Client: The residue that stands out at this site is a tryptophan, the only one in the target. The target is the HTH gntR-type domain-containing protein from Nocardiopsis ansamitocini, and domains of this type are known for binding DNA. What are the two starting sequences?

Target: MVSGAPIAVSSPGGTDALTGRLKGWSAGPGALYRKLAAALARLVEEGSLAKGERLPSERVLATALGISRTTVVAAYNELRAAGVLDGRKGSGARVDRHR

Starting antibody Fv: VH: QVQLVQSGAEVKKPGASVKVSCETSGYTFTDYGYSWVRQAPGHGLEWMGWIVPKFEITNYAQKLQGRVTMTTDTSTSTAYMELRSLRSDDTAVYYCARIYYPRQTLDYWGQGTLVTVSS VL: DIQMTQSPSSVSASVGDRVTITCRASQGIDDDLAWFQHKPGKAPKLLIYAADNLESGVPSRFSGSGSGTDFTLTISSLQPEDFATYYCQQSYDDSHTFGQGTRLEIK

A model of the two together, with the target as the first chain:
């Protein structure tokens, strides 16, 4: 394998890697959840979050970022509605495999 | 021993600005968030906003949006709150408090800073 | 913003009394509710987190209950040092609003 293969993002160590790539995500005006959703969508588009990769649970990410769980829930729901995260029942917070 | 030590009392005129400092010690500054809370005479506690130093995230009470700025200096482990365009009803004791993220609780508080706004 | 309404606004009570203070949220907040004690000239002190968990070092005569919209702080046997103002605070969303407070006075 070439270097850079993703590690499970749902683990605490994987959460640190994700949050490190979100530095500055809250800059600018607007609701926190929309800015978080935009930042996560950008990471998917850039390939930093691979297709089929699982994001941390809403509670784990909220704690890691110091924000409310409801903000992370709203961001993840926006990403599901936009097709960035898999919207299927039982899929959890997983990057859509078909995008 | 966790400590949050705030700057001293201030007297300001309407229209001025005030910047209150909250110097912390006894723990890793960037592992926590910081909330600012004030109490005007005869009133209850009012949440003003919070800051997450690690990611430079802020969230302010809607009524204060546009007048308040919260910042940190990680090299001195210090949180700051600046309130601009002061009015007489901004007279209050201003507190900083540490946010323990897993519980979202204000577990340690500064001693408070009296800010008096009078002509 | 989520509004937090406390009742009563004040209580007169004697040492040894059982005191109950309520807090109502304008929407469901799960158990994301904390209780604070505030005495004049001192910083507020955390008593209860997550609706019913006693903070370390807080006397066991304090207890909390509730979830959703309705919450209660109980002092089972009032002591002289318990005369203070009590506040609830929600942390369910990013706006960490306080209740208006309940003043507990000696009678």
């Amino acid at each position: 394998m070439v270097s850079g293969a993703p590690i499970a993002v749902s683990s605490p160590g994987g959460t640190d890697a994700l949050t490190g790539r979100l530095k500055g995500w809250s800059a600018g005006p607007g609701a926190l959840y929309r800015k978080l959703a935009a930042a996560l969508a950008r990471l998917v588009e850039e390939g930093s979050l691979a297709k089929g990769e699982r994001l941390p649970s809403e509670r784990v990410l909220a704690t890691a970022l110091g924000i409310s769980r409801t903000t992370v829930v709203a961001a993840y729901n926006e990403l599901r509605a936009a097709g960035v995260l898999d919207g299927r029942k039982g899929s959890g917070a997983r990057v859509d495999r078909h995008r | 021993q966790v400590q949050l030590v705030q700057s001293g009392a201030e007297v300001k005129k309407p229209g001025a600005s005030v910047k209150v400092s909250c110097e912390t010690s006894g723990y890793t500054f960037t592992d926590y968030g910081y909330s600012w809370v004030r109490q005007a005479p005869g009133h209850g506690l009012e949440w003003m906003g919070w800051i997450v130093p690690k990611f430079e995230i802020t969230n302010y009470a809607q009524k204060l949006q546009g007048r308040v700025t919260m910042t940190t200096d990680t090299s001195t482990s210090t949180a700051y709150m600046e309130l601009r365009s002061l009015r007489s009803d901004d007279t209050a004791v201003y507190y900083c408090a540490r946010i323990y993220y897993p519980r979202q609780t204000l577990d340690y508080w500064g001693q408070g800073t009296l800010v008096t706004v009078s002509s | 913003d989520i509004q937090m309404t406390q009742s009563p606004s004040s209580v007169s009570a004697s040492v040894g009394d059982r005191v109950t203070i309520t807090c109502r949220a304008s929407q469901g907040i799960d158990d994301d509710l904390a209780w604070f004690q505030h005495k004049p000239g001192k910083a507020p002190k955390l008593l209860i987190y997550a609706a019913d968990n006693l903070e370390s070092g807080v006397p066991s005569r304090f207890s909390g209950s509730g979830s959703g919209t309705d919450f209660t702080l109980t002092i089972s046997s009032l002591q002289p040092e318990d005369f203070a103002t009590y506040y609830c605070q929600q942390s369910y969303d990013d706006s960490h609003t306080f209740g208006q407070g309940t003043r507990l006075e000696i009678k």

Consultant: That tryptophan is W25. It sits in a loop near L32, and in the starting model H:I57 packs against both. Bare names such as W25 are the target's; H: and L: mark the antibody's heavy and light chains, each numbered sequentially. Structures and binding effects alike are computed, not measured, and may be wrong.

Client: The first step makes H:V52Y/H:F55I/L:Y92H, two mutations in CDR-H2 and one in CDR-L3. How does it fare?

Consultant: It is predicted to be strongly deleterious, so the starting antibody remains the working design. There, H:V52 packs on G66, H:F55 on T19 and L65, and L:Y92 makes a hydrogen bond to T70 through its backbone. The variant's placement is too uncertain to read new contacts. One plausible cause is size: tyrosine is much bulkier than valine beside G66.

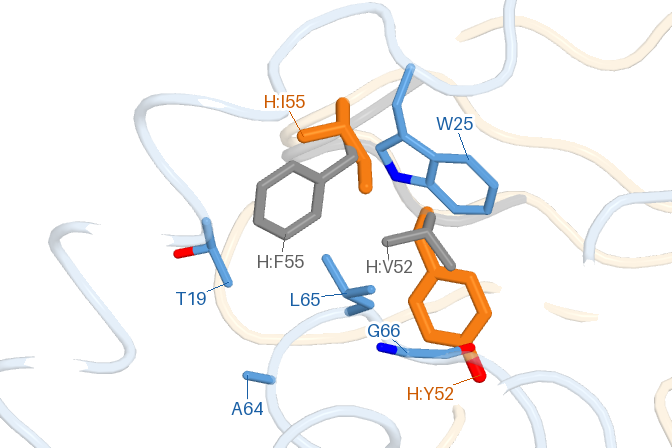
H:F55I and H:V52Y laid onto the earlier pose, with the old side chains gray, the new ones orange, and target residues including T19, L65 and G66 blue. Dashes in these pictures mark polar contacts in a single prediction; the text goes by what most predictions agree on, which may be fewer bonds.

Client: Next, H:F55S/H:I57S/H:Y101L changes two CDR-H2 residues and one in CDR-H3. What is expected?

Consultant: Far weaker binding is predicted, and the mutations are dropped. H:F55 covers T19 and L65, H:I57 covers W25, S26, L32 and I67, and H:Y101 rests on G66. None of these contacts can be confirmed in the variant. Serine is small and polar, so two of them probably give up much of the greasy surface facing W25 and the leucines.

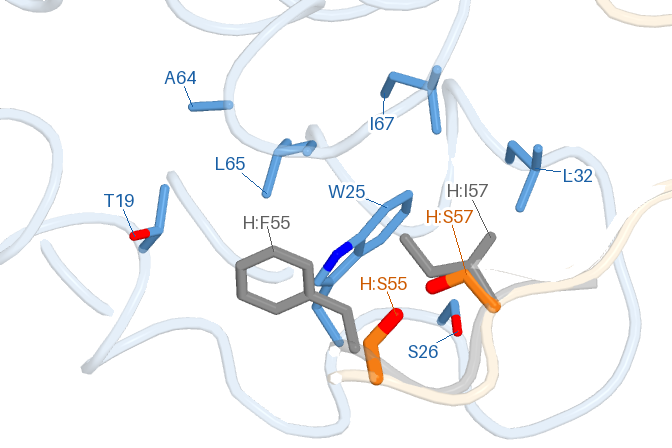
H:F55S and H:I57S laid onto the earlier pose, near target residues T19, W25, L32, L65 and I67.

Client: What about H:F55L/H:Q104R, in CDR-H2 and CDR-H3?

Consultant: This pair is also predicted to bind far more weakly, and the working design stays put. H:F55 packs on T19 and L65, while H:Q104 makes only slight contact with G66 and I67. The model gives no dependable position for either replacement. Arginine may be the harder one to accept, since it brings a positive charge next to greasy I67, but the pair can't be separated here.

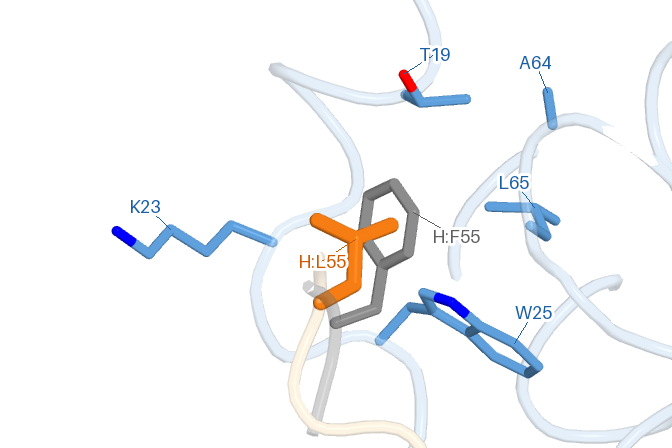
H:F55L near target residues T19, K23, W25 and L65.

Client: The next step is H:E56D/L:Y92N/L:D94L: one mutation in CDR-H2, two in CDR-L3.

Consultant: The prediction is strongly deleterious, and nothing is carried forward. L:D94 is a busy residue: its side chain hydrogen-bonds to S68, to the backbone of S68 and to T71, and also packs on S68. H:E56 only grazes S26, and L:Y92 holds T70 through its backbone. The new arrangement is unresolved, but leucine cannot make side-chain hydrogen bonds, which probably hurts at position 94.

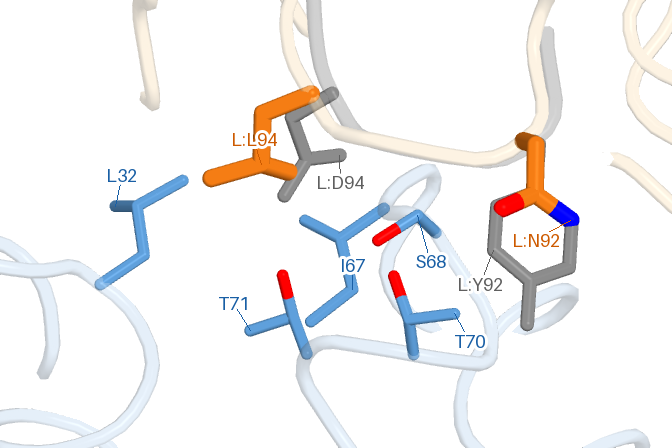
L:D94L and L:Y92N laid onto the earlier pose, near target residues S68, T70 and T71.

Client: Does H:P102E/L:D94Q do any better? It keeps a polar side chain at L:94 and puts an acid in CDR-H3.

Consultant: No, much weaker binding is predicted, and the working design is unchanged. H:P102 packs on T63, and L:D94 has the S68 and T71 bonds just described. Neither new side chain is placed with confidence. Glutamine can still hydrogen-bond but lacks aspartate's negative charge, so polarity alone may not suffice at L:94. H:P102E could equally share the blame.

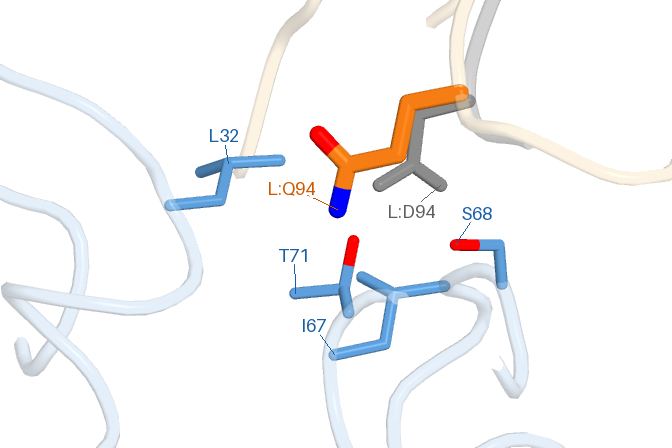
L:D94Q laid onto the earlier pose, near target residues L32, I67, S68 and T71.

Client: Then comes H:F55I/H:E56K/L:Y92F, with two neighbors in CDR-H2 and one residue in CDR-L3.

Consultant: It is predicted to be deleterious by a wide margin, so all three mutations are set aside. H:F55 had packed on T19 and L65, H:E56 had lightly touched S26, and L:Y92 had bonded to T70 through its backbone. What replaces these contacts is unclear. H:E56K reverses a charge at the edge of the site and is a reasonable suspect, though not an isolated one.

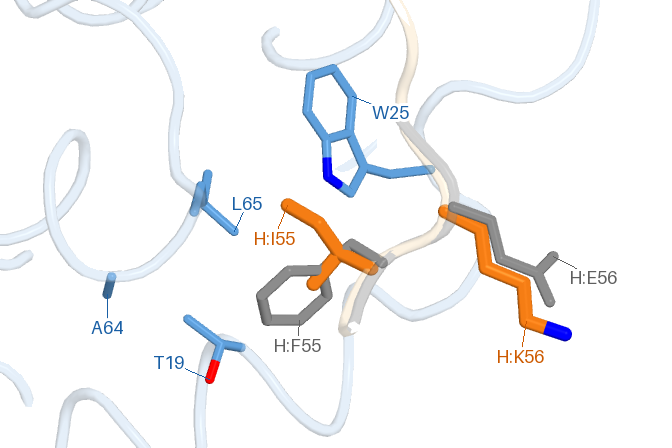
H:F55I and H:E56K laid onto the earlier pose, near target residues T19, W25 and L65.

Client: H:V52L/H:F55Y/L:D30E looks conservative: similar side chains in CDR-H2, and an acid for an acid in CDR-L1. Is it tolerated?

Consultant: Apparently not; the model predicts far weaker binding, and the working design stands. H:V52 packs on G66, H:F55 on T19 and L65, and L:D30 forms a salt bridge with R69. The variant's own contacts remain uncertain. Glutamate keeps the negative charge, so a likelier problem is the hydroxyl that tyrosine adds where phenylalanine met greasy L65.

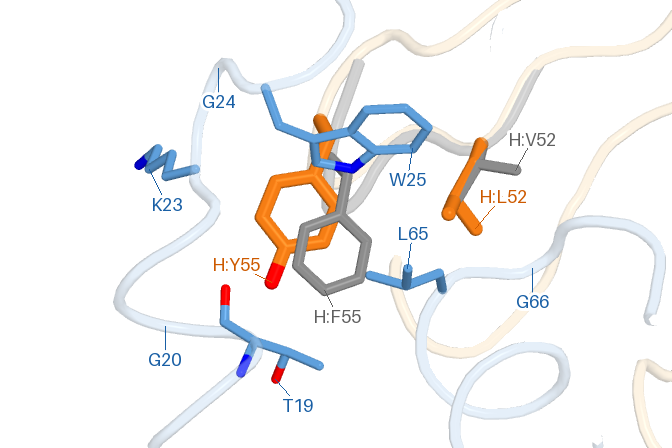
H:F55Y and H:V52L laid onto the earlier pose, near target residues T19, K23, L65 and G66.

Client: The next step trims one CDR-H2 side chain and removes a hydroxyl in CDR-L3: H:I57V/L:Y92F.

Consultant: This one is predicted to be strongly beneficial, and both mutations enter the working design. H:V57 still packs on W25, S26 and L32 but gives up I67. L:F92 keeps the hydrogen bond to T70, as expected for a bond made by the backbone. Valine stays greasy while being smaller, which may suit W25, yet these contacts don't explain so large a gain, and the two mutations are not tested apart.

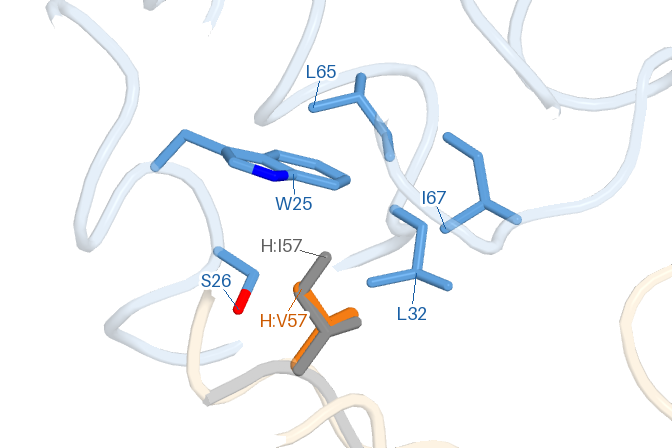
H:I57V near target residues W25, S26, L32 and I67.

Client: From that new working design, what does H:V57F/H:T58V/L:D94R do, with two changes in CDR-H2 and one in CDR-L3?

Consultant: It is predicted to bind far more weakly and is not kept. H:V57 had packed on W25, S26 and L32, and H:T58 had brushed L32. L:D94 now packs on L32 as well as S68, alongside its hydrogen bonds to S68 and T71. No trustworthy replacement contacts emerge. L:D94R turns a negative charge positive, a likely mismatch where an acid had been well engaged.

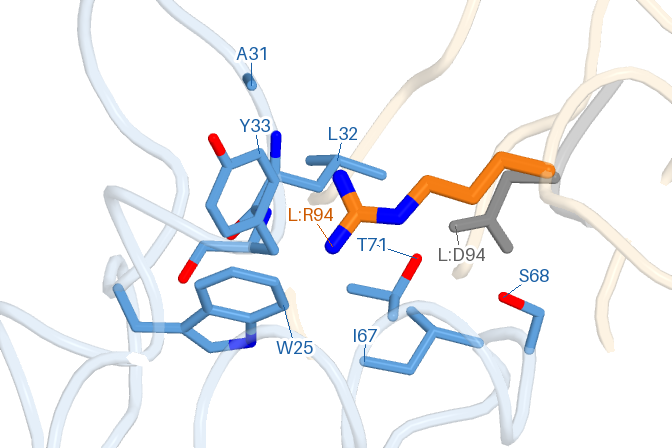
L:D94R laid onto the earlier pose, near target residues L32, S68 and T71.

Client: H:F55L/H:Q104R returns, this time on the improved background. Does the background rescue it?

Consultant: The prediction is again strongly deleterious, and the working design holds. H:F55 now touches W25 as well as T19 and L65, and the side chain of H:Q104 hydrogen-bonds to the backbone of I67. Neither contact can be traced reliably in the variant. Arginine's size and charge may disturb that spot near I67; the pair as a whole fares badly on both backgrounds.

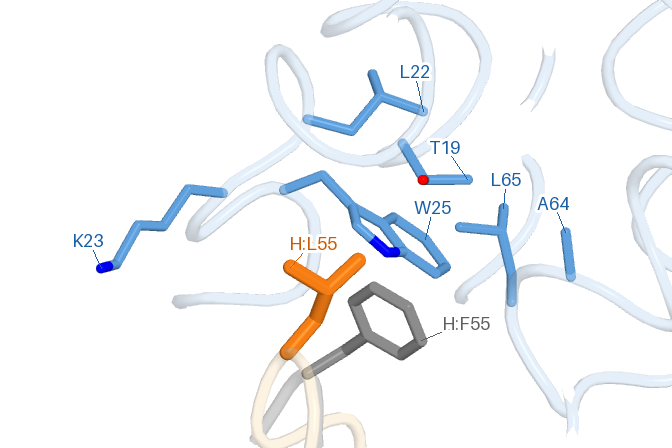
H:F55L on the improved background, near target residues T19, K23, W25 and L65.

Client: And H:Y101N/L:D93E/L:D94S, with one mutation in CDR-H3 and two adjacent ones in CDR-L3?

Consultant: Much weaker binding is predicted, so the working design doesn't change. H:Y101 packs on G66, L:D93 barely meets S68, and L:D94 makes the hydrogen bonds to S68 and T71. The model cannot settle where the new side chains go. Serine is polar but shorter than aspartate and uncharged, so it probably replaces L:D94 poorly.

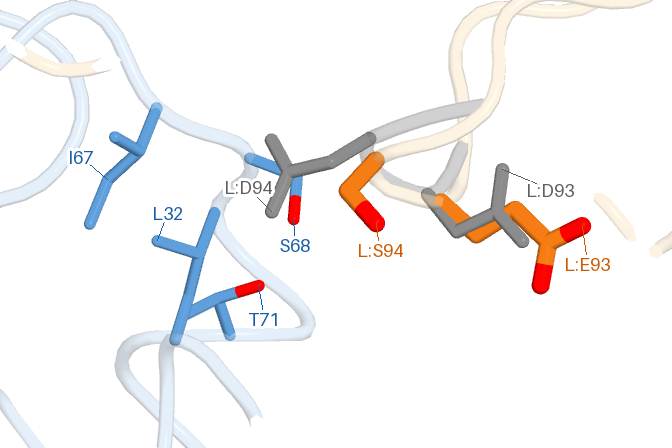
L:D94S and L:D93E laid onto the earlier pose, near target residues L32, I67, S68 and T71.

Client: The next step brings in large rings: H:F55H in CDR-H2 with L:F92W/L:D93W in CDR-L3.

Consultant: It is predicted to be deleterious, and heavily so; none of it is retained. H:F55 packs on T19, W25 and L65, L:F92 bonds to T70 through its backbone, and L:D93 lies at the fringe of S68. The replacements have no settled positions. Histidine is more polar than phenylalanine, a probable drawback against W25 and L65, though the two tryptophans also add considerable bulk.

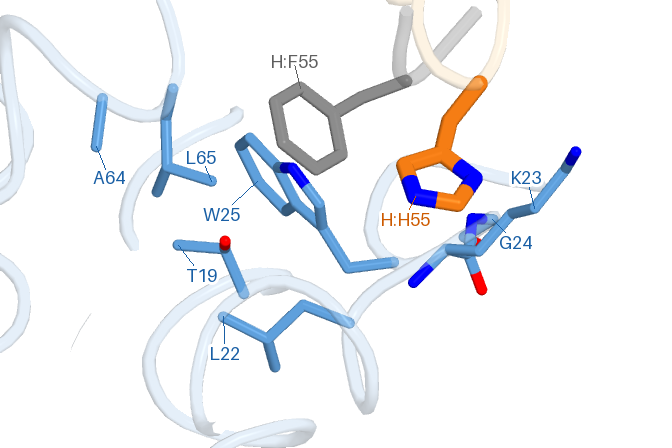
H:F55H laid onto the earlier pose, near target residues T19, W25 and L65.

Client: What happens with H:W50V/H:N59V, both in CDR-H2?

Consultant: The pair is predicted to bind far more weakly and is rejected. Here the contacts can be followed: H:W50 and H:N59 both pack on L32, but H:V50 loses lasting contact with the target and H:V59 only skims L32. The pose shifts, and H:V57 also comes away from S26. Valine is much smaller than tryptophan, so it likely leaves L32 poorly covered.

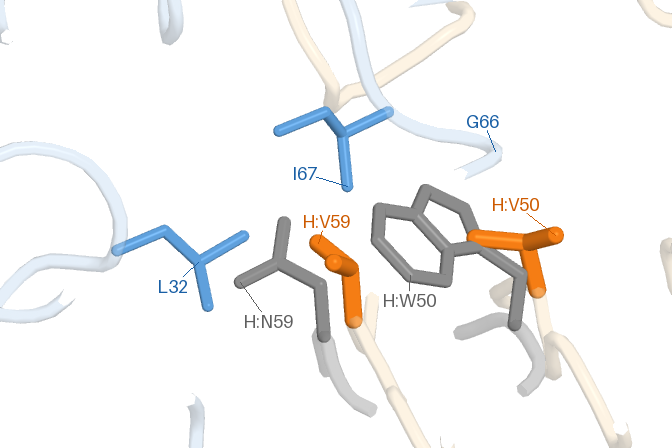
H:W50V and H:N59V near target residues L32, G66 and I67.

Client: H:P102Q/L:D93F follows, in CDR-H3 and CDR-L3. How is it judged?

Consultant: As strongly deleterious, by prediction, so the working design is kept. H:P102 packs on T63, and L:D93 has only marginal contact with S68. The variant's contacts are not resolved well enough to compare. Glutamine is longer and more polar than proline, which may spoil the packing at T63, but L:D93F also swaps a charge for a greasy ring.

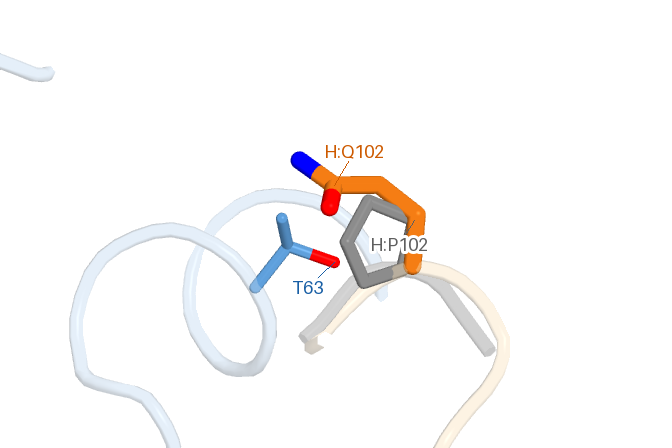
H:P102Q laid onto the earlier pose, near target residue T63.

Client: H:F55L/H:Y100M/H:Q104V makes one change in CDR-H2 and two in CDR-H3. Where does that lead?

Consultant: To tighter predicted binding, a plain gain, and all three mutations are carried forward. The pose shifts. H:L55 leaves T19, W25 and L65 for K23, while H:M100 packs on S3, G4 and A5, where H:Y100 had no steady contact. H:D31 and H:Y101 form backbone-to-backbone hydrogen bonds with I7 and A5, and H:Y101 also packs on I7. The costs are the H:Q104 bond to I67, H:V57's packing on L32 and the L:D30 salt bridge with R69. Methionine's long, flexible, greasy side chain may suit the loop, but credit belongs to the trio.

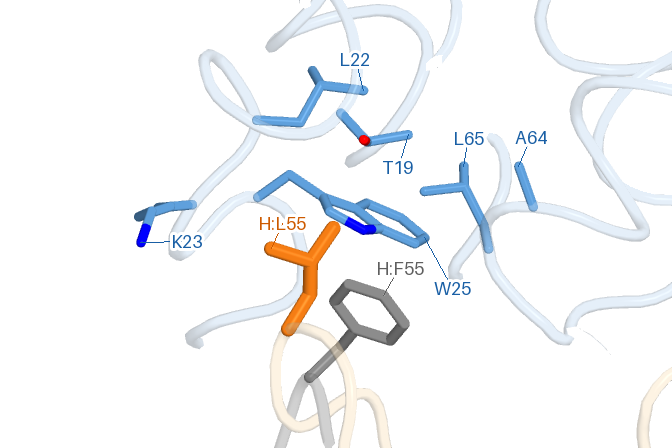
H:F55L near target residues T19, K23, W25 and L65.

Client: Now H:L55I/H:M100I/L:N53D swaps two greasy side chains for isoleucine and adds an acid in CDR-L2.

Consultant: This is predicted to be strongly deleterious, and the working design stays as it is. H:I55 trades K23 for L65 and a backbone-to-backbone bond with G24. H:I100 keeps only G4, losing S3 and A5, and L:53 has no steady contact before or after. Elsewhere, H:W50 gains I67, H:T58 gains a backbone hydrogen bond to S26 and H:Y101 gains P6, while L:Y49 loses S3 and L:F92 its bond to T70. Isoleucine is shorter than methionine and probably reaches less of the loop.

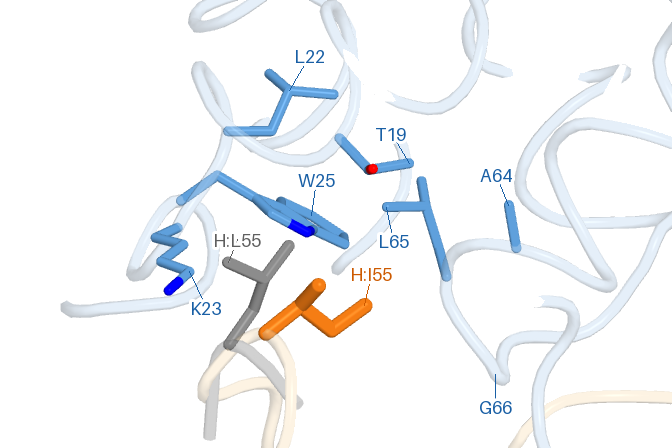
H:L55I near target residues K23, L65 and G66.

Client: What of H:N59D/H:P102D/L:Y49L, which puts acids in CDR-H2 and CDR-H3 and changes a light-chain framework residue?

Consultant: Far weaker binding is predicted, and no part of it is adopted. In the working design H:N59 packs on L32, H:P102 has moved to A5, and L:Y49 packs on S3. The variant offers no firm view of what follows. Both aspartates put a negative charge against a nonpolar residue, L32 or A5, which is a likely penalty.

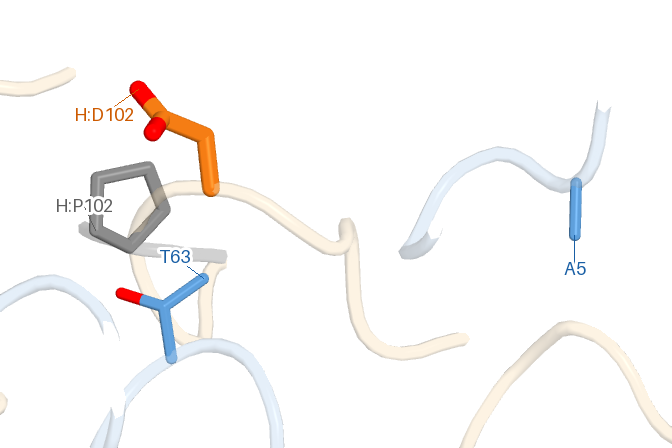
H:P102D near target residues A5 and T63.

Client: And H:V52R/L:Y49I, in CDR-H2 and the light-chain framework?

Consultant: It is predicted to bind much more weakly, so the working design survives unchanged. Locally H:R52 looks busy: its side chain hydrogen-bonds to the backbone of T63 and packs on L65 and G66, and H:P102 regains T63. But L:I49 has no steady contact, H:M100 loses G4, and the backbone bonds from H:D31 to I7 and from H:Y101 to A5 disappear. A long, charged arginine probably fits poorly here without disturbing the neighboring loops.

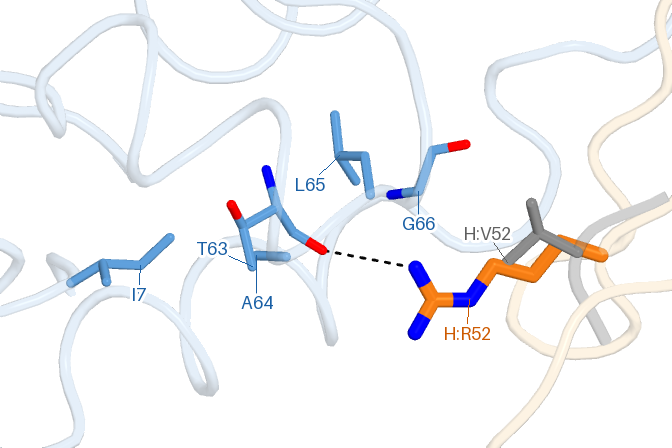
H:V52R near target residues I7, T63, L65 and G66.

Client: Which design is best overall, then?

Consultant: The one carrying H:F55L/H:I57V/H:Y100M/H:Q104V/L:Y92F. It is predicted to bind far more tightly than the starting antibody, and its modelled interface is confident.

Final design: VH: QVQLVQSGAEVKKPGASVKVSCETSGYTFTDYGYSWVRQAPGHGLEWMGWIVPKLEVTNYAQKLQGRVTMTTDTSTSTAYMELRSLRSDDTAVYYCARIMYPRVTLDYWGQGTLVTVSS VL: DIQMTQSPSSVSASVGDRVTITCRASQGIDDDLAWFQHKPGKAPKLLIYAADNLESGVPSRFSGSGSGTDFTLTISSLQPEDFATYYCQQSFDDSHTFGQGTRLEIK

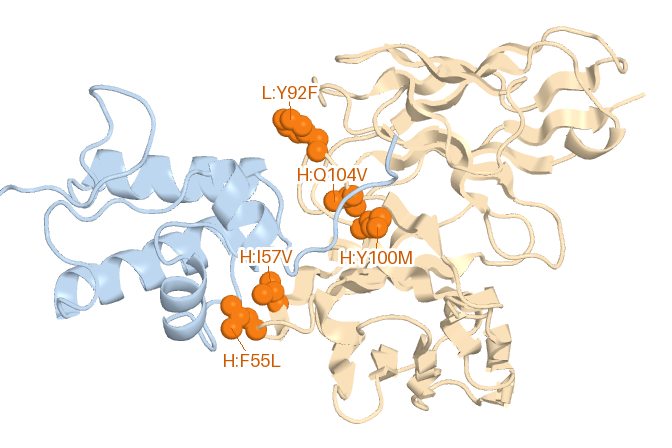
The whole final complex, with the target pale blue, the binder pale orange, and the side chains that differ from the start shown as orange spheres.

Client: So what does this target want from a binder?

Consultant: The predictions favor greasy contact over the loop from S3 to I7 and around W25 and L32, plus an acid at S68 and T71. On the loop, H:M100 offers a long, flexible, greasy side chain, while H:D31 and H:Y101 add backbone bonds. L:Y49 covers S3, and both replacements tried there, leucine and isoleucine, sit in failing combinations.

Around W25 and L32, they favor a modest greasy residue at H:57, where valine is kept and serine and phenylalanine appear only in weaker variants. They also favor keeping H:W50 and H:N59 on L32. H:V52 is best left small beside G66: tyrosine, leucine and arginine all come out worse in company. H:P102 is best left as proline, since acids and glutamine fare badly there.

L:D94 looks like the polar anchor; leucine, glutamine, arginine and serine all fail there, though never alone. At L:92, phenylalanine keeps the backbone bond to T70, but it also appears in one failing trio. The salt bridge from L:D30 to R69 seems dispensable, as it is lost in a step predicted to be beneficial.

H:55 depends on its partners: leucine is favored with H:M100 and H:V104, yet fails twice beside H:R104. So the predictions advise against arginine at H:104 in that pairing, reversed charge at L:94, and acids at H:102. Because the mutations always come in groups, each of these is a lead to test singly, not a settled rule.